# Designing a nanobody against a CheW-like protein

The target is a CheW-like domain-containing protein from a Gammaproteobacteria bacterium.

Target sequence: MSDDQIKCIVLKVNDDALLMPNASVAEIVPIKNIINVANKPVWMLGYLDWRGNSVPLISFEAMGGVRMPSLATGTVKAAVLFSIGEDKNIPYVSILMQGAPSIVSVREEDIMASEVVNNHPAIEEKIEIDGTAYSIVNIERLEELVKEVLTH

Starting nanobody, numbered sequentially along the chain: QVQLVETGGGLVQPGGSLRLSCAASGFIENILYMGWARQVPGKGLEWVSYININGDAEYQDSVKGRFTISRDNAKSTVYLQMNSLKPEDTAVYYCATLYIDYETRELKGSWGQGTQVTVSS

In silico complex, binder last:
């Protein structure tokens, strides 16, 4: 009997809905007091201060090509993610998001492959669940890309 | 809330040039990003170009070498210089921004109402 469900969080970004395990998100916060950085890719927005940590803030969409970072009229939030890698120097990364997050329970048998071409380096797979499109985030790859920028 | 006003659209012949402007008004402490998206009638919205606070810019491949984005931080204004215009550049061009609100010091987003660019003989 395969009735296992994984609780996933959905993070809305510009023209995409990002799917990841709910346990990957430490907190969703309003973005305040961004410290800008020079000589970094445009998707590296800067750092936010979160619970005494200097957390990289990124535009997920902009890592995948020419896309404006997430926009909504009103306050824009960040999802702070736990690091899953071995490098303790970057314990968290954060993603600019829009709107409110949602929780979905996902069963493997409900996942359908999407016809949408995946050209984003940190998307594991584009899928559909009950006709709704999602992008499964490769958090390890996302973390690697951020670390490469910060160490050079 | 911040208001964005686009200007500079119009009718131009193929090979011509236009300069779009987008001015942000309101209590803005800082603009993180400004950029342009366009919508061809009957098609979806596509990003054209954006520029961050440091002046780093990105361009859609189809406009690289023809369009140049720039910003004037003192005026909270972004410009899109469009050269060598083609009929396929015909669209409504929208300005968008991510900015730090002066009062709340929170990051917020805003869109303009759009300006029509028509490239036709």

Every structure and outcome here is a computed prediction, and none has been measured in the laboratory.

1. The first mutant combines p.Tyr50Met and p.Gly109Thr. Binder Tyr50 rests against target Val42, Arg67 and Met68, while binder Gly109 hydrogen-bonds to target Gly74, backbone to backbone. The predicted effect on binding is unfavorable, so the starting design remains the parent sequence. Methionine touches target Met68 and Pro69, and threonine bonds to the target backbone at Ala72 and Gly74. Contacts with target Ile34 and Val37 disappear, and either swap could be responsible.

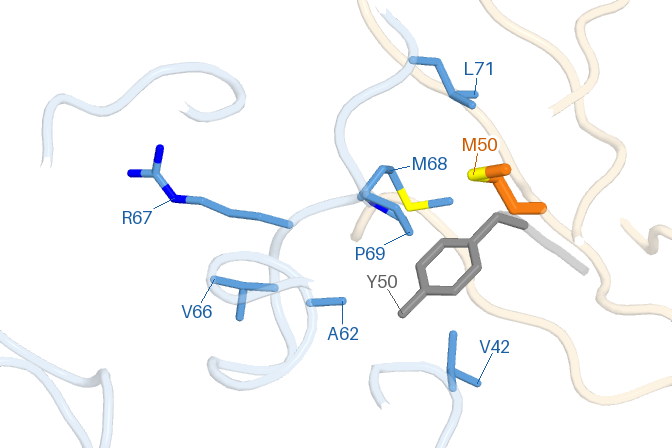
The p.Tyr50Met swap near target Val42, Arg67, Met68 and Pro69, with the old side chain gray, the new one orange and target residues blue. Dashes in these pictures mark polar contacts in a single prediction; the text follows the consensus of the predictions, so the two can differ.

2. The swap p.Tyr59Phe alters a CDR2 residue that only grazes target Val66. In a word, the prediction is neutral, and the parent sequence stays. Phenylalanine makes no lasting target contact, which suggests that the missing hydroxyl contributes little.

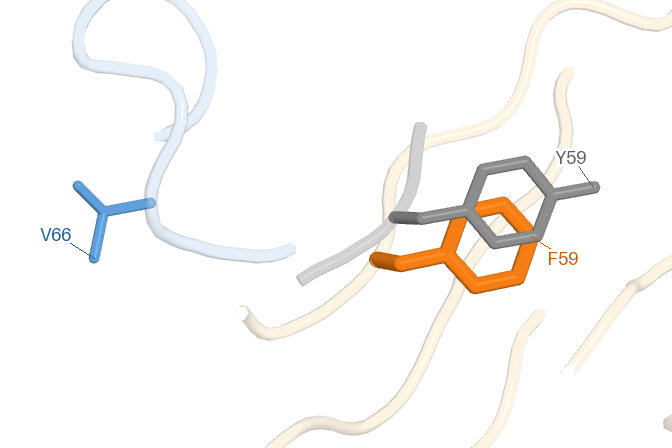
The p.Tyr59Phe swap beside target Val66.

3. In CDR3, p.Leu107Phe replaces a leucine that nestles against target Ile31, Ile34 and Val76 and pairs its backbone with those of Ile31 and Val76. The swap seems to hurt modelled binding badly and is dropped. No reliable pose emerges, but the ring may be too bulky for this hydrophobic site.

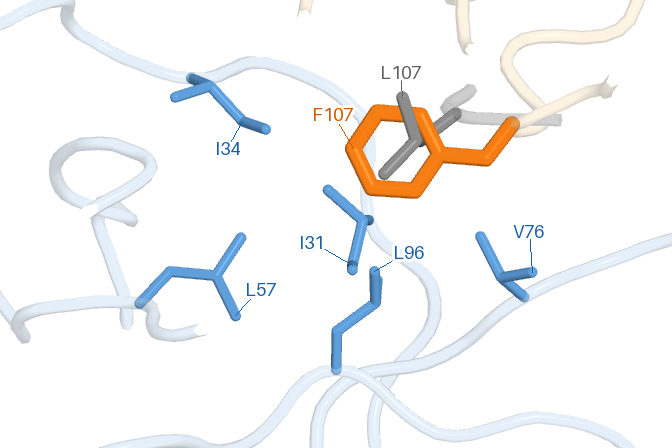
The p.Leu107Phe swap among target Ile31, Ile34 and Val76.

4. This mutant pairs p.Lys108Tyr with p.Gly109Asp. Both old residues meet target Gly74, lysine by packing and glycine by a backbone hydrogen bond. Versus the parent sequence, it is predicted to be a much weaker binder and is discarded. Its placement on the target is uncertain, so contacts cannot apportion the blame.

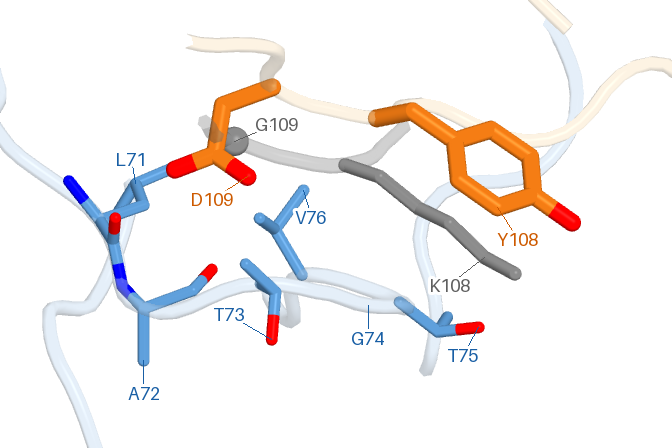
The p.Lys108Tyr and p.Gly109Asp swaps along target Leu71 to Val76.

5. With p.Leu98Pro, the change falls on a CDR3 leucine lying against target Pro69 and Leu71. The computed effect is strongly unfavorable, and leucine stays. The complex cannot be modelled with confidence. Proline offers less hydrophobic reach and restricts the backbone, and either could matter.

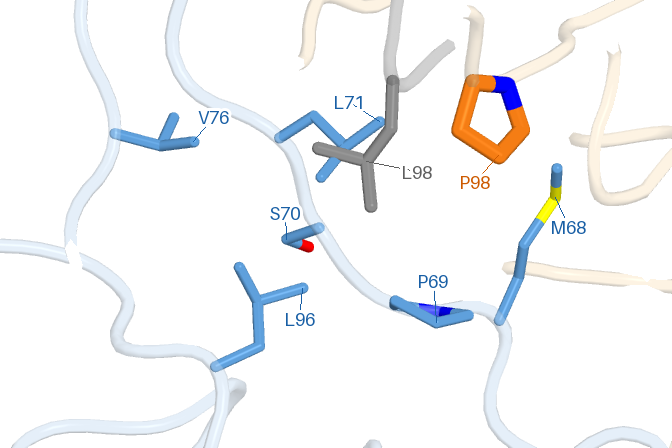
The p.Leu98Pro swap near target Pro69, Leu71 and Val76.

6. The swap p.Leu107Asn returns to the leucine held by target Ile31, Ile34 and Val76. I would sum up the prediction as far worse, so the parent sequence stands. Again there is no dependable pose. Asparagine is near leucine in size but polar, so together with phenylalanine it suggests that this site needs both hydrophobicity and a particular shape.

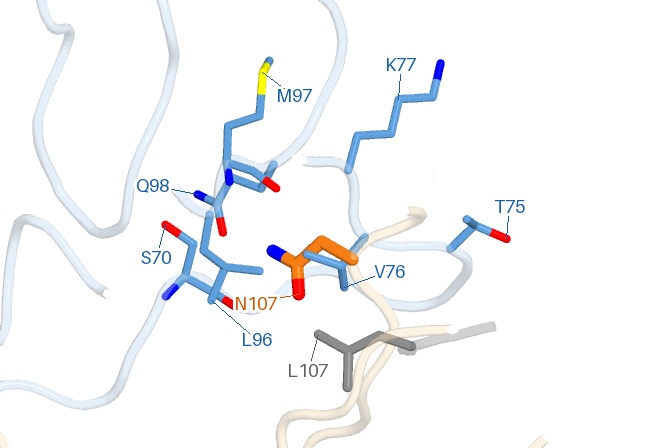
The p.Leu107Asn mutant laid onto the parent's pose, with target Thr75, Val76 and Leu96.

7. Next come p.Leu32Tyr in CDR1 and p.Glu58Gln in CDR2, where the old residues touch target Ile34 and Val42, respectively. The pair seems to help predicted binding, and this mutant becomes the parent sequence. Tyrosine keeps the packing and adds a hydrogen bond to the backbone of target Ile34. Glutamine touches target Val42 and Val66, and binder Leu98 gains target Val76. The added bond may help, as may removing a charge beside the valines, but neither swap is tested alone.

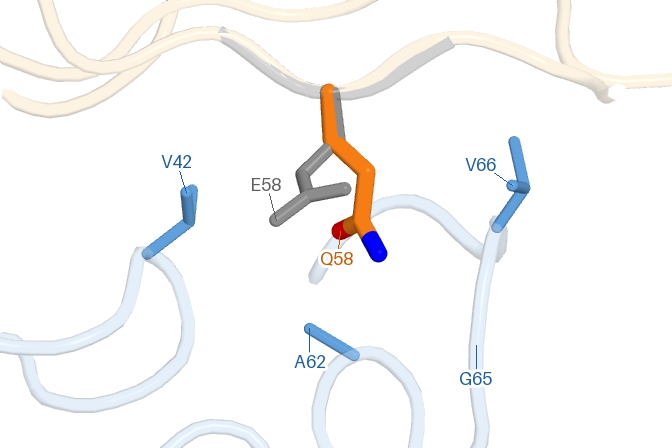
The p.Glu58Gln swap near target Val42 and Val66.

8. The swap p.Tyr50Asp removes a tyrosine that covers target Val42, Arg67 and Met68 and now also bonds to the Arg67 backbone. Against the parent sequence, this mutant is expected to bind more weakly and is set aside. Aspartate finds no steady partner, and binder Tyr33 loses its packing against target Val42. A short, charged group probably cannot replace the ring's broad surface.

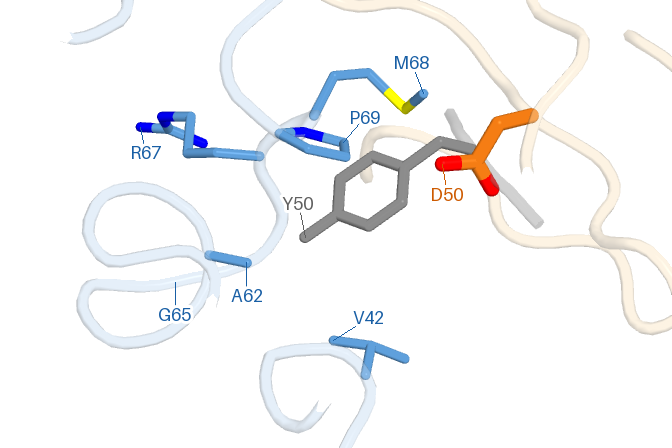
The p.Tyr50Asp swap facing target Val42, Arg67 and Met68.

9. In p.Lys108Gln, the outgoing lysine leans on target Gly74. The modelled effect on binding is favorable, and the swap joins the parent sequence. Glutamine packs against target Thr75 and hydrogen-bonds to both its backbone and side chain, while binder Ile100 gains contact with target Lys32. An amide can donate and accept hydrogen bonds, which likely suits it to threonine.

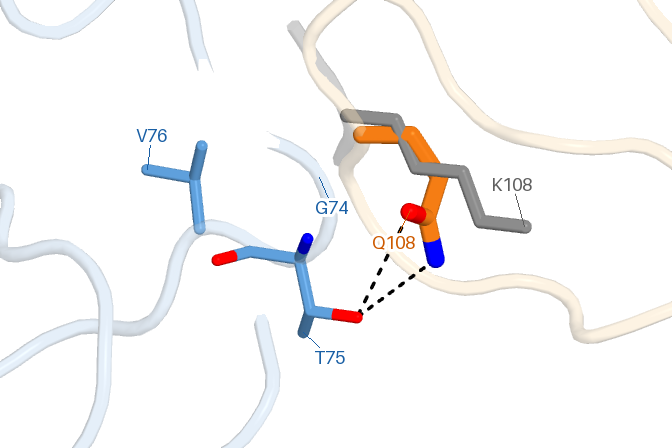
The p.Lys108Gln swap beside target Gly74, Thr75 and Val76.

10. Here p.Tyr32Leu accompanies p.Gly109Leu. The tyrosine bonds to target Asn33 and the backbone of Ile34, which it also packs against, and the glycine pairs with target Gly74. In brief, the prediction is much worse, and neither swap is kept. No trustworthy pose is available. Since the starting design accommodates leucine at binder position 32, suspicion falls mainly on position 109.

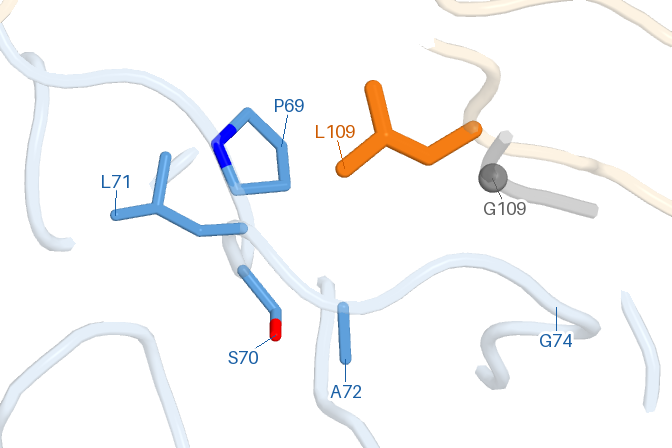
The p.Gly109Leu swap near target Leu71, Ala72 and Gly74.

11. The swap p.Leu98Val shortens a side chain now touching target Leu71 and Val76. It appears to hurt computed binding severely and is rejected. Valine only brushes target Met68, Pro69 and Ser70, and binder Ile100 and Gln108 lose packing too. As with proline, the likely lesson is that this position needs leucine's reach.

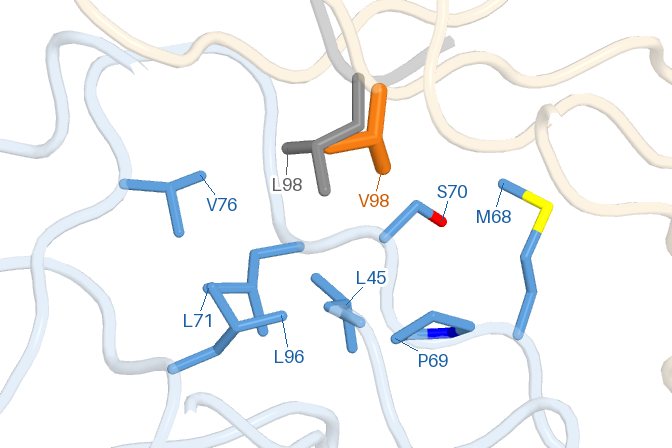
The p.Leu98Val swap with target Met68 to Leu71 and Val76.

12. In CDR2, p.Asp56Glu lengthens a residue that skims target Asn39, Lys40 and Val42. The mutant is predicted to bind about as well as the parent sequence, which is retained. Glutamate bonds to the backbone of target Asn39, and binder Asn54 picks up target Ala38. These extra contacts bring no evident benefit, perhaps because the new bond merely replaces one to water.

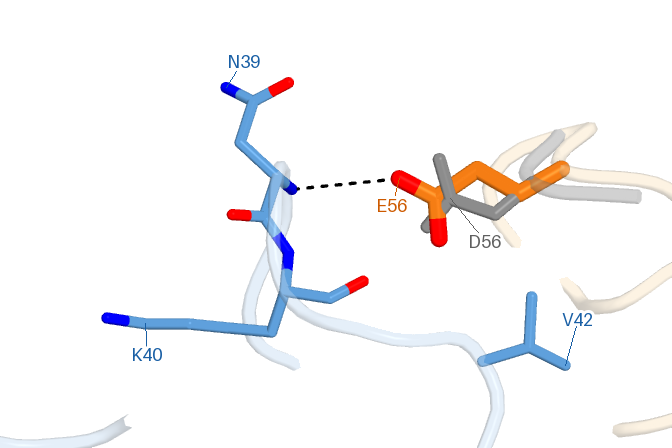
The p.Asp56Glu swap near target Asn39, Lys40 and Val42.

13. The swap p.Gly109Glu changes only the glycine paired with target Gly74. Its predicted effect is strongly unfavorable, so glycine stays. The backbone bond survives and glutamate forms a salt bridge with target Arg67, but binder Tyr33, Tyr50 and Leu98 lose target Pro69, Met68 and Leu71, respectively. A side chain here probably disturbs the surrounding packing, consistent with the setbacks in mutants carrying threonine, aspartate or leucine at this position.

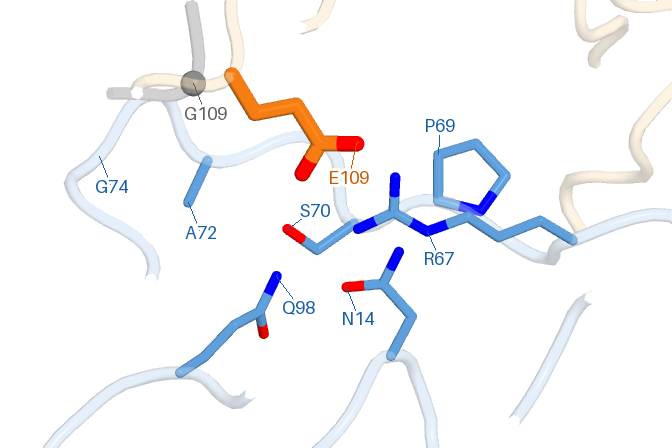
The p.Gly109Glu swap with target Arg67, Pro69 and Gly74.

14. With p.Gln108Leu, leucine replaces the amide that hydrogen-bonds to target Thr75. My one-word summary of the prediction is worse, and glutamine remains. Leucine lies against target Gly74 and Thr75 without those bonds, supporting the idea that glutamine's advantage is polar.

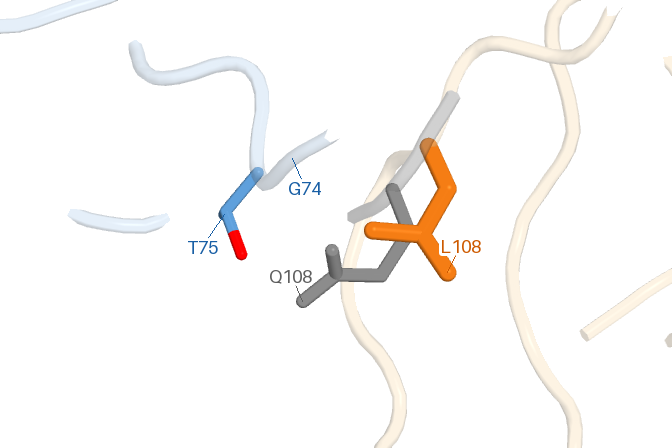
The p.Gln108Leu swap beside target Gly74 and Thr75.

15. The swap p.Asn54Asp puts a charge on a CDR2 residue that bonds to the backbone of target Val37. It seems to help modelled binding and enters the parent sequence. Aspartate forms a salt bridge with target Lys40, plausibly the main gain. Other contacts shift as well: binder Glu106 bridges to target Lys32, and binder Tyr32 trades its bond to target Ile34 for packing against target Leu45.

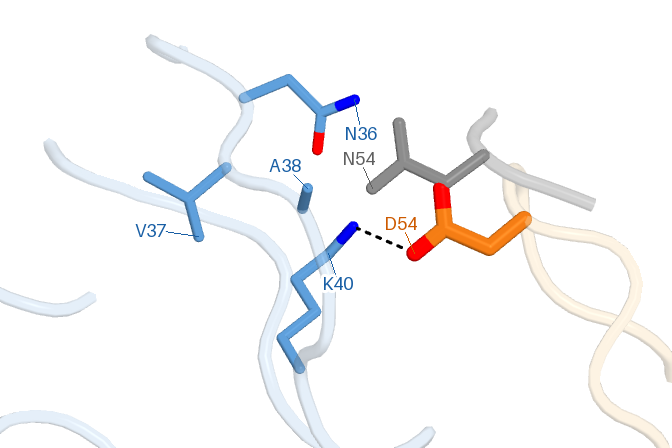
The p.Asn54Asp swap near target Asn36, Val37 and Lys40.

16. This mutant carries p.Tyr32Lys and p.Tyr59Phe. Binder Tyr32 sits against target Ile34 and Leu45, whereas binder Tyr59 has no stable target contact. Compared with the parent sequence, it is expected to be a far weaker binder and is dropped. Lysine bonds to target Asn36 and the Leu45 backbone, phenylalanine grazes target Val66, and the bridge to target Lys40 vanishes. Because p.Tyr59Phe alone is neutral in an earlier background, replacing a packed ring with lysine is the likelier cause.

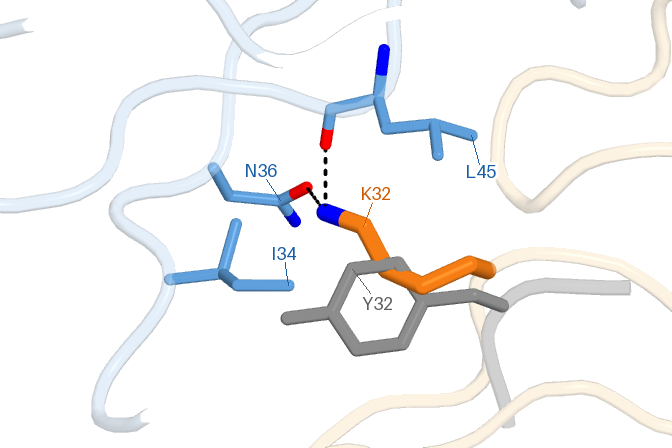
The p.Tyr32Lys swap among target Ile34, Asn36 and Leu45.

17. In p.Gln58Tyr, a ring replaces the glutamine touching target Val42. The computed effect on binding is unfavorable, leaving the parent sequence unchanged. The new tyrosine contacts target Val42 and Val66, but binder Tyr33 loses its hydrogen bond to target Val42 and its packing there and at target Leu45. The larger residue may be displacing a more valuable one.

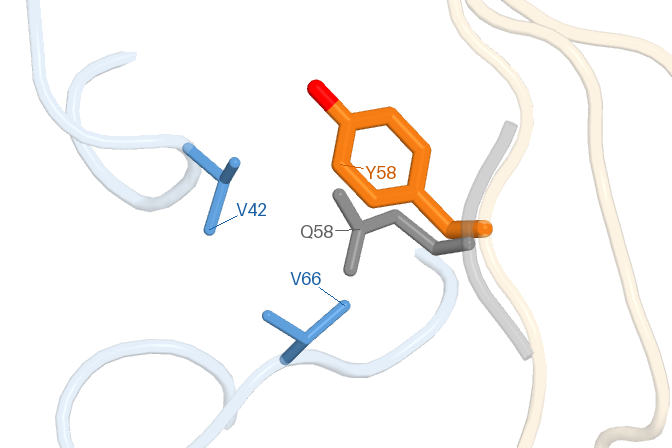
The p.Gln58Tyr swap near target Val42 and Val66, with the parent binder laid onto the mutant's pose.

18. The swap p.Ile100Met changes a CDR3 residue that scarcely reaches target Ile31, Lys32 and Ile34. In a word, the prediction is better, and the swap is kept. Methionine settles against target Ile31 and Lys32, probably because it is longer and more flexible. Binder Leu107 regains target Ile34 and binder Trp111 adds a backbone bond to target Thr73, although binder Glu106 loses its salt bridge.

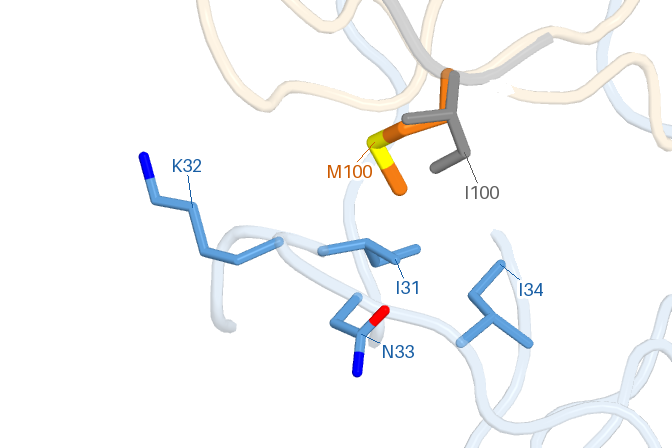
The p.Ile100Met swap along target Ile31 to Ile34.

This last mutant is the best design overall and is predicted to bind far better than the start. It carries p.Leu32Tyr, p.Asn54Asp, p.Glu58Gln, p.Ile100Met and p.Lys108Gln, and its interface is modelled with confidence.

Final sequence: QVQLVETGGGLVQPGGSLRLSCAASGFIENIYYMGWARQVPGKGLEWVSYINIDGDAQYQDSVKGRFTISRDNAKSTVYLQMNSLKPEDTAVYYCATLYMDYETRELQGSWGQGTQVTVSS

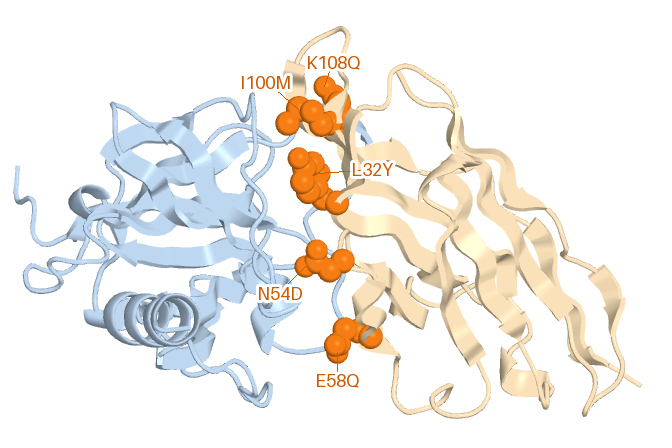
The whole final complex, with the target pale blue, the binder pale orange and side chains that differ from the start as orange spheres.

The predictions favor a binder whose CDR3 pairs with the target backbone at Ile31, Gly74 and Val76 and fits closely against the nearby hydrophobic surface. On the binder, that means leucine at 98 and 107, glycine at 109, a flexible methionine at 100, and glutamine at 108 to hydrogen-bond with target Thr75.

They also favor aromatic cover from binder Tyr32, Tyr33, Trp47, Tyr50 and Trp111 over target Ile34, Val42, Leu45 and the loop from Val66 to Ala72, though only positions 32 and 50 of this set are varied. Aspartate at binder position 54 complements target Lys40, and glutamine is preferred to tyrosine at 58, while conservative swaps at 56 and 59 matter little.

The changes they disfavor are a side chain at binder position 109, a shorter one at 98, a bulky or polar one at 107, and a charge in place of the ring at 32 or 50. A new contact appears to be a poor trade when it disrupts this core packing.